# A helical minibinder at the surface of a transposase zinc-finger protein

The starting design is a 67-residue minibinder that lays two helices against its target, the transposase IS204/IS1001/IS1096/IS1165 zinc-finger domain-containing protein from Caldalkalibacillus. All structures and binding effects described here come from computation rather than measurement.

Target sequence: MKTDIRLPLGLPEFTVLKQEITENKVVIQVETMDPPERCPYCGFQELKKHDQRLRRVRDLPIHNRPVYLIIQLKRWHCTNCQEIFDEHLPSVPKSKHQTHRFRKYVFDMCHGVTISYVSRQVHLPYKTGVGHCGWFSR

Starting design: QSFEEMEEYMRVDELYSEVVTFYYKYGIPVKPLYDIYDDVLSGKISAKEAYEKLEKRYEEAKKKYGQ

Folding the sequences together gives this model.
């Protein structure tokens, strides 16, 4: 398509399974590209997939639309030490619902400009501007 | 929570992810990193202490395995 472009996601551990783009949001379903090679506890290489669950994570906005990553997060079982562990996601803090880059984006916005400036740039009331800095959306 | 406190925890999270990624790359058991992270989450150590511990381990691992 001559009007289409393709851009790398910028989250190197993920492969895209599906994406949906609407007027008000982008939803990207992903999974990790490579399985873990070794148990993080004992280093043993015989690992079995235990289960998976969906995890919803905010990422940087695209064309002023919020981006939601839906991650098929896998857990693995080490047959040597019997530990069960989540796969490692370099781009997402453990137990958080935002990518590292989204957290930094919000932090820089709140630190690099006044709440008043943010409110004017996005045409929102001052109180709403405070909410959009992400400080209250943890 | 102040912005400074939030930044300290964010920096710990970023460093943690980076060090775990490095350990995985070179096959280094990550249990000690998990222990540090659990300690900061539980409040047993401060964000500053966690950062220092992670940084020390990262530098040691880079020296031993990083070319």
């Amino acid at each position: 398509m001559k009007t289409d472009i393709r851009l790398p996601l910028g989250l190197p551990e993920f492969t895209v399974l599906k994406q949906e783009i609407t007027e008000n949001k982008v939803v990207i379903q992903v999974e990790t590209m490579d399985p873990p090679e070794r148990c993080p506890y004992c280093g043993f290489q015989e690992l079995k997939k235990h289960d998976q669950r969906l995890r919803r994570v905010r990422d940087l906005p695209i064309h002023n639309r919020p981006v939601y990553l839906i991650i098929q997060l896998k857990r693995w079982h080490c047959t040597n030490c019997q530990e069960i562990f989540d796969e490692h996601l370099p781009s997402v803090p453990k137990s958080k619902h935002q990518t590292h880059r989204f957290r930094k984006y919000v932090f820089d916005m709140c630190h690099g400009v006044t709440i008043s400036y943010v409110s004017r740039q996005v045409h929102l009331p001052y109180k709403t501007g405070v909410g959009h800095c992400g400080w209250f959306s943890r | 929570q102040s912005f400074e406190e939030m930044e300290e925890y964010m920096r710990v999270d970023e460093l943690y992810s980076e060090v775990v990624t490095f350990y995985y790359k070179y096959g280094i058991p990550v249990k000690p990193l998990y222990d540090i992270y659990d300690d900061v989450l539980s409040g047993k150590i401060s964000a500053k202490e966690a950062y220092e511990k992670l940084e020390k381990r990262y530098e040691e691992a880079k020296k031993k395995y990083g070319q």

On binder helix 1, F3, E7 and M10 gather around target F107, D13 forms a salt bridge with target R103, and S17 hydrogen-bonds to target H88 and H100. On helix 2, V30, K31 and Y34 meet the target loop carrying P40 and Y41, while Y37 reaches target K94. Each design is made from, and compared with, the best one so far, called the baseline.

## Helix 1 and the start of helix 2

Design 1 combines S2V, F3L and V30Q. Binder S2 has no steady partner, F3 rests on target F107 and H111, and V30 meets target P40 through packing and a backbone hydrogen bond. The model says these substitutions greatly weaken the interface. No reliable pose emerges, so the cause is unresolved, although polar glutamine may suit the proline surface poorly.

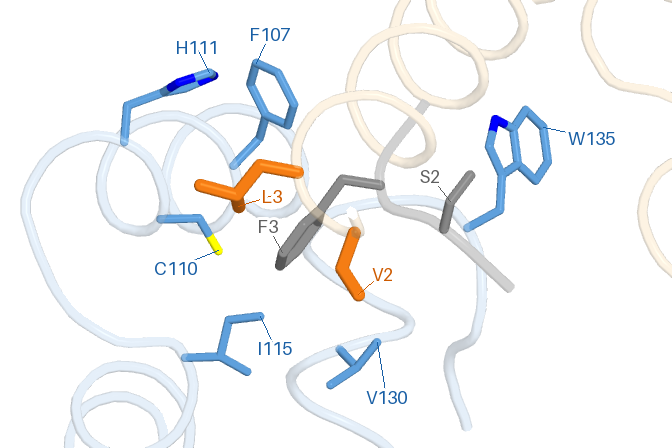
F3L and S2V near target F107, H111 and W135, with old side chains gray, new ones orange and target residues blue. In every panel, a dashed line is a polar contact in that particular model; the discussion ignores those that don't recur across predictions.

Design 2 carries F3M, M10L and E14D. Alongside the aromatic contacts of F3, M10 lies against target R103 and F107, and E14 against target H100. This binder is predicted to be a far weaker hit than the baseline. It cannot be placed with confidence, perhaps because three contacts along one helix are reshaped together.

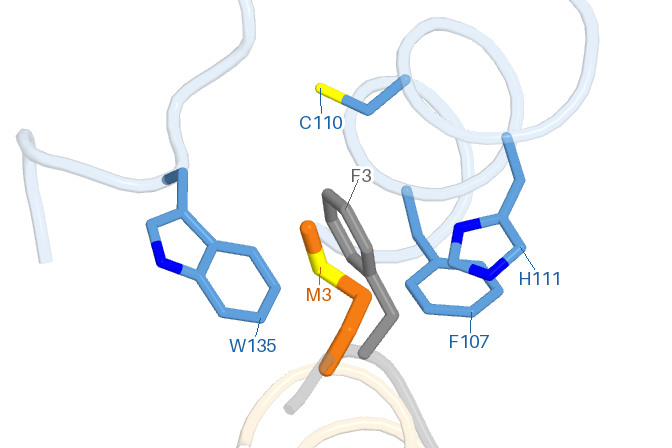
F3M, laid onto the baseline pose, near target F107, C110, H111 and W135.

## Helix 2 beside target K94

Design 3 makes Y37Q, replacing a tyrosine that leans on target K94 and hydrogen-bonds to its backbone. The predicted outcome is essentially no change in affinity, and the baseline stays. Glutamine only grazes that lysine, suggesting that the tyrosine's contacts are dispensable.

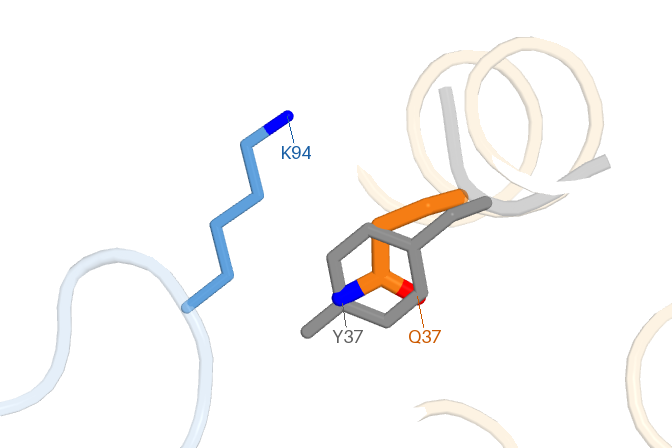
Y37Q beside target K94.

Design 4 replaces the same partner of target K94 through Y37I. For this variant, computed affinity declines steeply, and no dependable pose is found. Since glutamine is tolerated, loss of the ring is an unlikely explanation; the β-branched shape of isoleucine may fit this helical site badly.

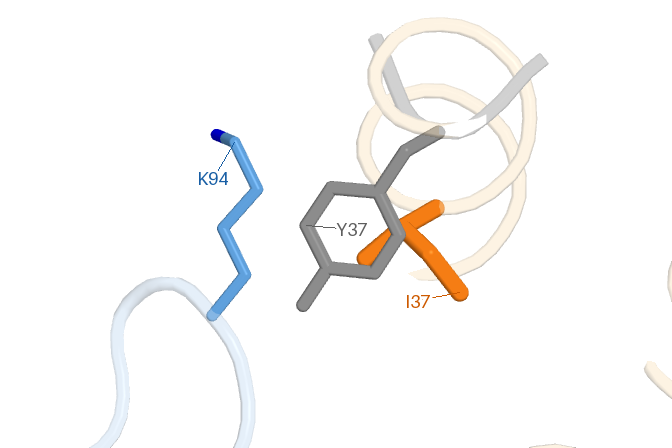
Y37I beside target K94.

## The connecting loop and its flanking helices

Design 5 introduces E14I, G27H and L41E. Binder E14 touches target H100, G27 scarcely reaches target R38, and L41 has no stable contact. The set is predicted to be strongly affinity-enhancing and becomes the baseline. I14 keeps the histidine contact, H27 settles against target R38, and E41 forms a salt bridge with target K96. Added packing and charge pairing may both help, but their shares cannot be separated.

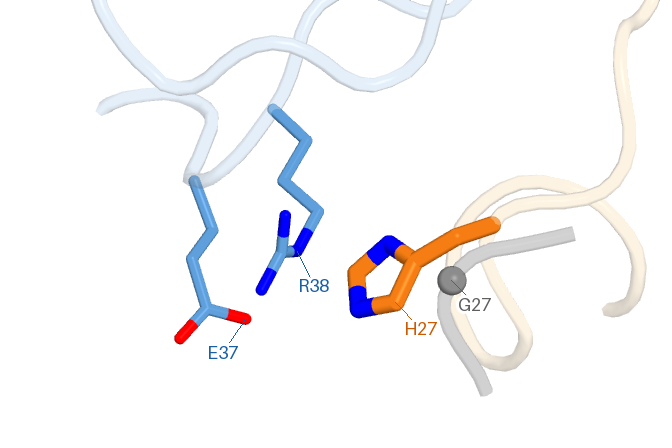
G27H beside target E37 and R38.

Design 6 combines F3Y, I14F, Y24H and E41A. The outgoing residues contact, respectively, target F107 and H111, H100, P40 and H88, and K96. The model says the combination weakens the interface. F14 and H24 keep their partners, but Y3 loses target H111 and A41 loses the salt bridge, either of which could contribute.

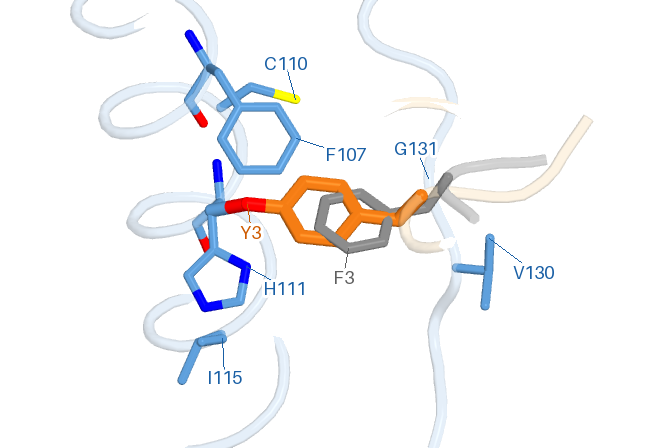
F3Y near target F107, C110, H111 and I115.

Design 7 makes P29L in the binder loop, where proline only brushes target P40 and Y41. The binder is a stronger predicted hit and becomes the baseline. Leucine packs against target Y41 and C42, and binder Y34 picks up contact with target P40. The longer nonpolar side chain probably covers surface that proline's compact ring cannot reach.

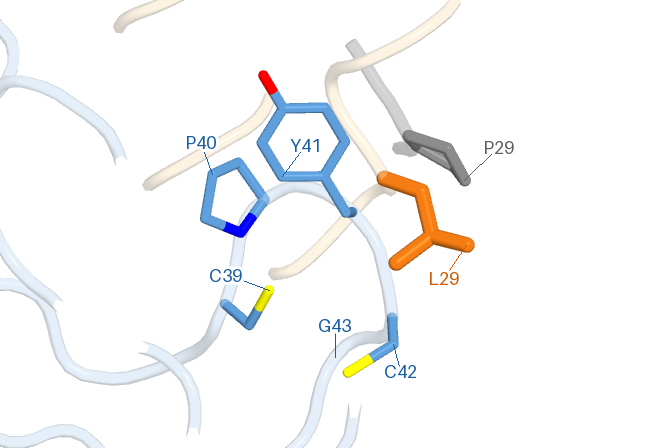
P29L beside the target loop from C39 to G43.

## The outer and inner faces of helix 1

Design 8 makes E8M at a position with no persistent target contact. The predicted outcome is little change in affinity, and the substitution is not kept. Methionine finds no partner either, consistent with a site outside the interface.

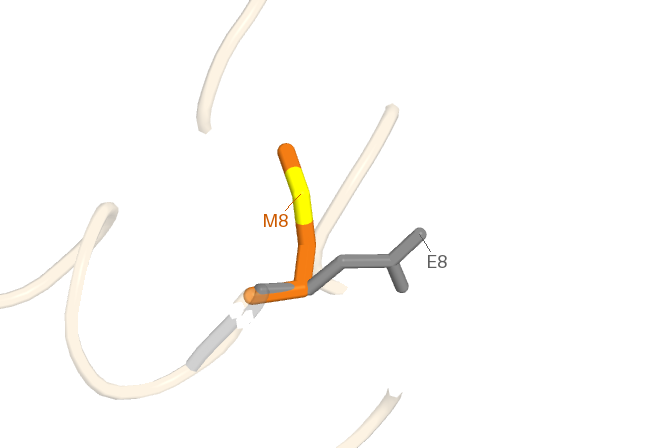
E8M, with no target residue close enough to be drawn.

Design 9 makes S17E. The serine has a backbone hydrogen bond with target H88, and both touches and hydrogen-bonds to target H100. For this variant, modelled affinity falls sharply. No credible pose remains, plausibly because a long, charged side chain cannot fit where the two proteins approach so closely.

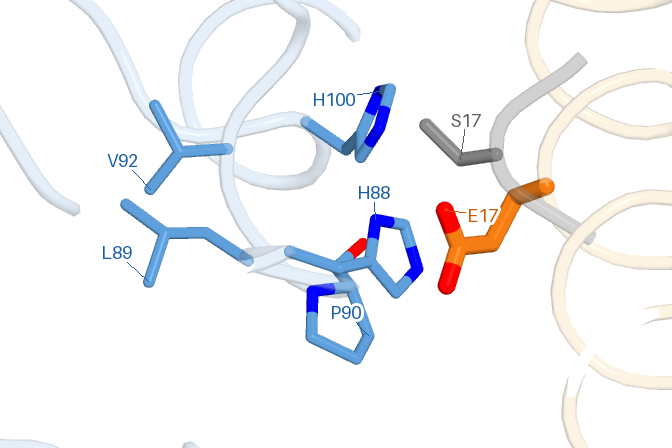
S17E among target H88, L89, P90, V92 and H100.

## Contacts around target P40 and F107

Design 10 joins H27G, V30A and Y37Q. In the baseline, H27 hydrogen-bonds to target E37 and lies against target E37 and R38, V30 holds target P40, and Y37 touches target K94. The set is computed to be roughly affinity-neutral and is not adopted. G27 and Q37 make only glancing contact, but A30 preserves the backbone hydrogen bond and L29 gains target P40, which may offset the losses.

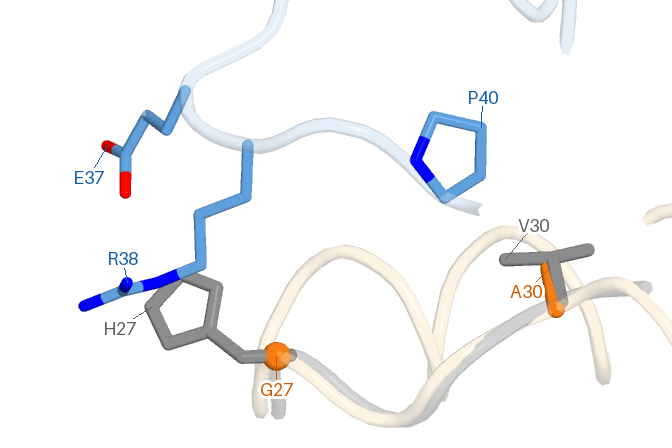
H27G and V30A near target E37, R38 and P40.

Design 11 carries M6F, E7R and K31E. Binder M6 contacts target F107 and C133, E7 target F107, and K31 target Y41. The model says the interface is greatly weakened. All three positions still touch the target, with F6 reaching target F107, H132 and F136, but M10 loses target R103 and Y34 loses target P40. The added bulk or the two charge reversals may shift the binder.

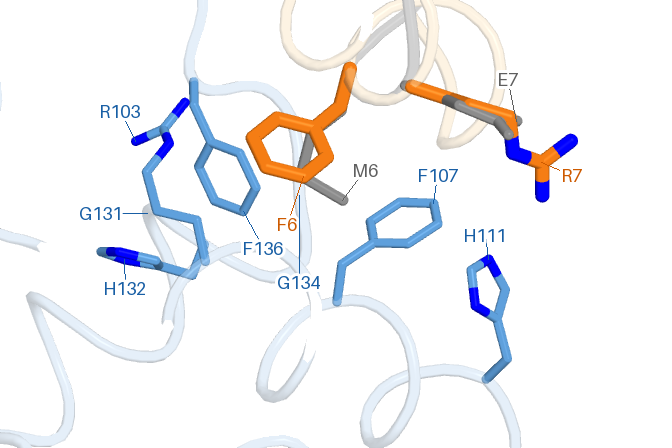
M6F and E7R near target R103, F107, H132 and F136.

Design 12 combines R11K, V30A, Y37Q and V40F. Binder R11 and V40 lack steady partners, while V30 and Y37 meet target P40 and K94, respectively. This binder is predicted to be a stronger hit, and all four substitutions enter the baseline. K11 and F40 stay off the target, A30 keeps its backbone bond, and Q37 skims the lysine. Elsewhere, L29 gains target P40 and E41 hydrogen-bonds to target S95. Alanine may let the loop seat more closely, although no substitution can be credited individually.

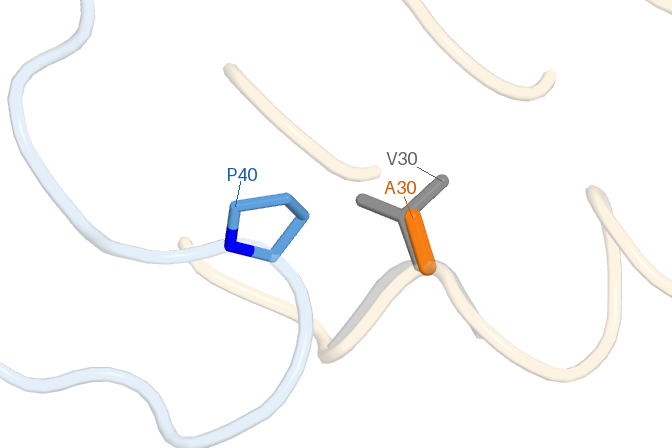
V30A beside target P40.

Design 13 makes M6I, where methionine rests on target F107. The predicted outcome is about the same affinity, so methionine stays. Isoleucine retains that contact and adds target F136, suggesting that extra packing at this edge is worth little.

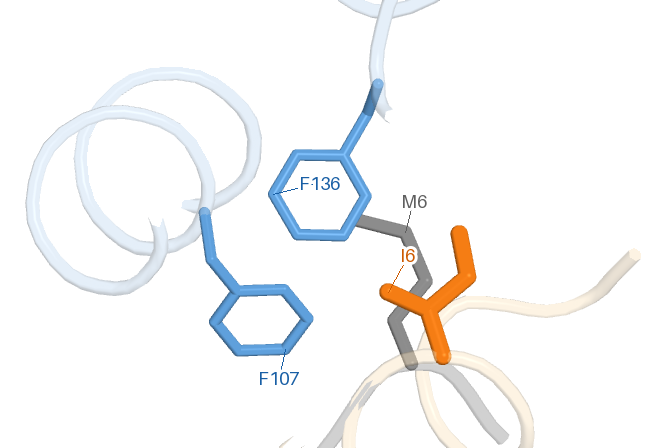
M6I near target F107 and F136.

## The target surface from K94 to F107

Design 14 makes E41L, restoring leucine in place of the glutamate that hydrogen-bonds to target S95. For this variant, expected affinity holds steady, and the baseline is unchanged. Leucine lies against target K94 instead, so nonpolar contact with the lysine may compensate for the lost bond.

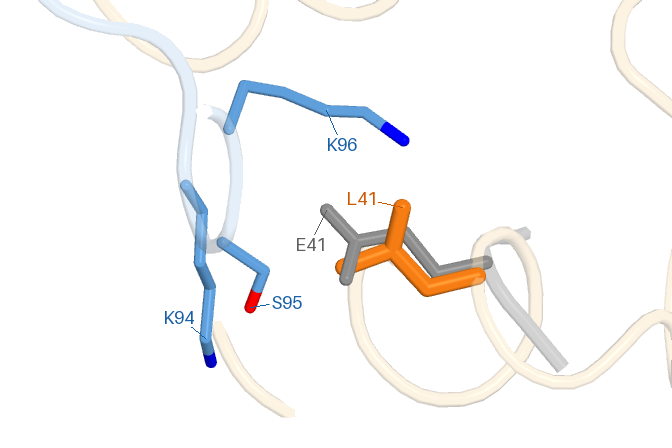
E41L near target K94, S95 and K96.

Design 15 makes M10T, replacing a methionine that spans target R103 and F107. The substitution is predicted to be affinity-reducing. Threonine hardly reaches the arginine and loses the phenylalanine, which suggests that this site needs the reach of a long, nonpolar side chain.

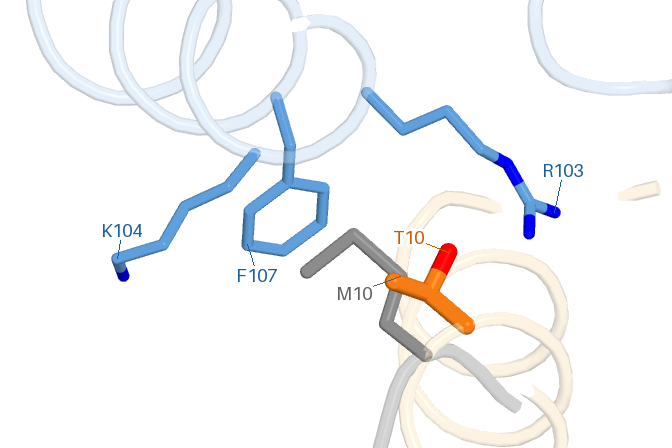
M10T near target R103, K104 and F107.

## The centre around target H88 and the neighbouring loop

Design 16 introduces S17G, V20I, L29V and E41R. Binder S17 engages target H88, P90 and H100; V20 touches target H88; L29 covers target P40, Y41 and C42; and E41 bonds to target S95. The model says the interface is much weaker, and it offers no trustworthy pose. Possible causes include the missing serine hydroxyl, valine's shorter reach and a positive charge near the target's lysines.

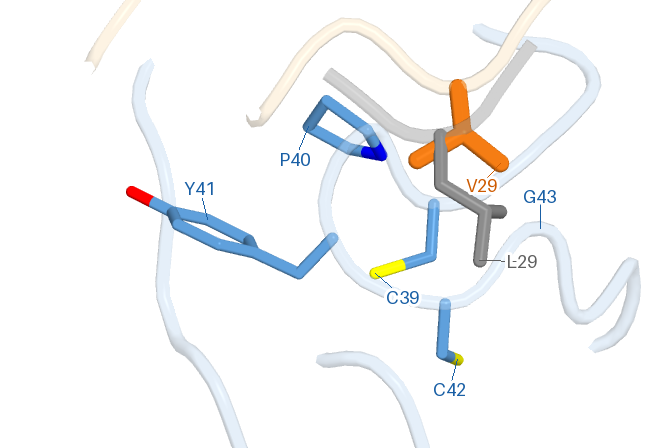
L29V beside the target loop from C39 to G43.

Design 17 carries D13E, V20I and A30M. Binder D13 touches target P93 and pairs with target R103, V20 meets target H88, and A30 bonds to the backbone of target P40. The binder is a far weaker predicted hit. E13 keeps the salt bridge, I20 and M30 both contact target H88, and E41 pairs with target K96. However, M30 packs against target P40 without the backbone bond, I14 loses target H100, and S17 loses target H88 and P90. Larger side chains seem to push the centre apart.

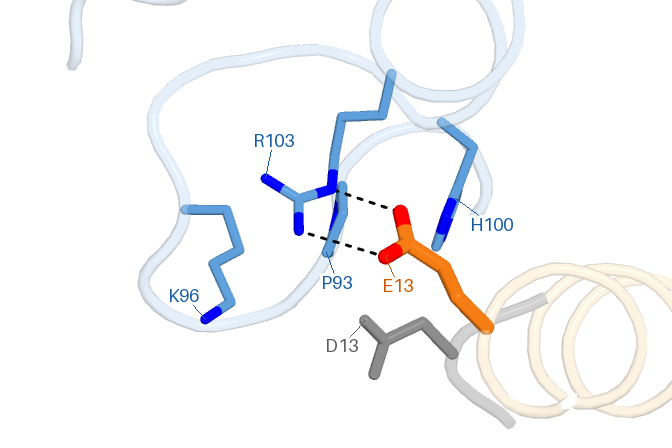
D13E near target P93, K96, H100 and R103.

Design 18 combines E7L, D13S, S17A and L29D. Binder E7 lies on target F107, D13 pairs with target R103, S17 bonds to target H88 and H100, and L29 covers target P40 to C42. The predicted outcome is a large loss of affinity. Without a reliable pose the cause is uncertain, but the chemistry for a salt bridge, a side-chain hydrogen bond and a nonpolar patch is removed at once.

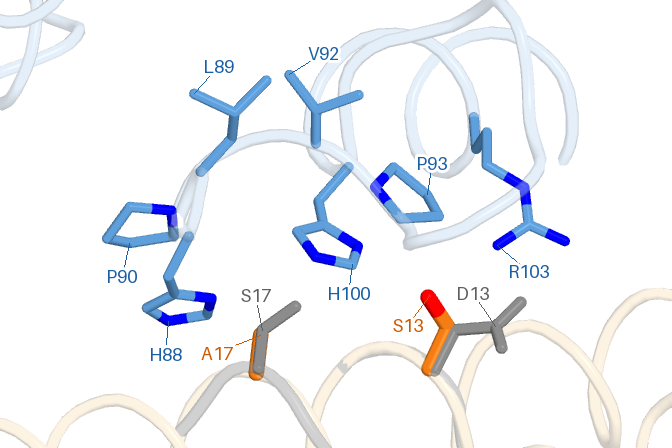
S17A and D13S, laid onto the baseline pose, near target H88, P90, P93, H100 and R103.

Design 19 makes S17N, V20S, Y24F and A30V. Binder S17, V20 and Y24 all contact target H88, while Y24 and A30 meet target P40. The set is computed to be strongly affinity-reducing. N17 still bonds to target H100 but trades target H88 for the backbone of target P90, and S20 barely reaches target H88. F24 and V30 keep their partners, whereas D13, I14 and T21 each lose a contact. Helix 1 may have slipped from its seat.

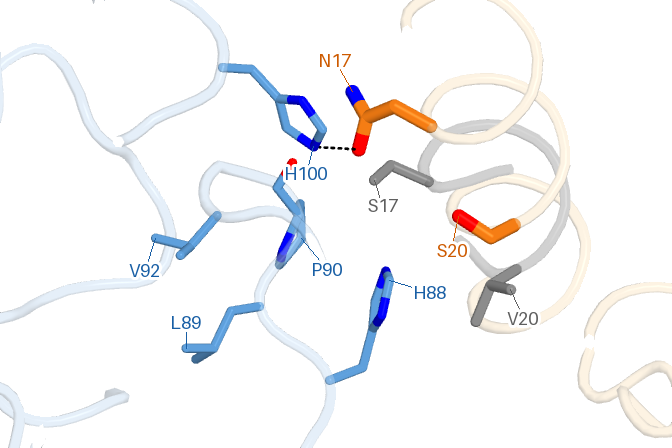
S17N and V20S among target H88, L89, P90, V92 and H100.

## The interface as a whole

Design 12 is the best overall, with a confidently modelled interface and far better predicted binding than the starting design. It carries R11K, E14I, G27H, P29L, V30A, Y37Q, V40F and L41E.

Final design: QSFEEMEEYMKVDILYSEVVTFYYKYHILAKPLYDIQDDFESGKISAKEAYEKLEKRYEEAKKKYGQ

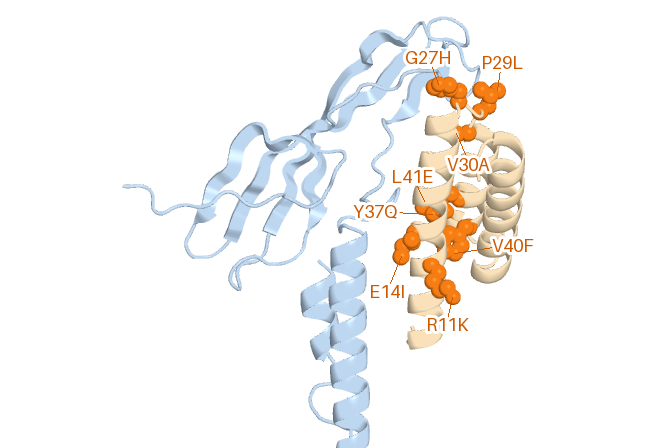
The whole final complex, with the target pale blue, the binder pale orange and side chains that differ from the start as orange spheres.

The predictions favor a binder whose first helix sits close to target H88 and H100. Small, hydrogen-bonding serine suits position 17, supported by V20, T21 and Y24. Every design replacing it fares far worse, although only glutamate is tested alone. Nearby, position 10 favors a long nonpolar side chain across target R103 and F107, and the best design keeps aspartate at 13 opposite that arginine.

At the target loop from P40 to C42, leucine at binder position 29 provides the only predicted gain traceable to one substitution. Alanine or valine at 30 preserves the backbone bond to target P40, and histidine at 27 adds contact with target E37 and R38, though its separate value is unknown. Binder positions 6, 8, 37 and 41 each accept some variation.

The predictions argue against glutamate at 17, threonine at 10 and isoleucine at 37. More tentatively, since the evidence comes from combined substitutions, they disfavor long side chains at 30, short or charged ones at 29, and added bulk around target H88.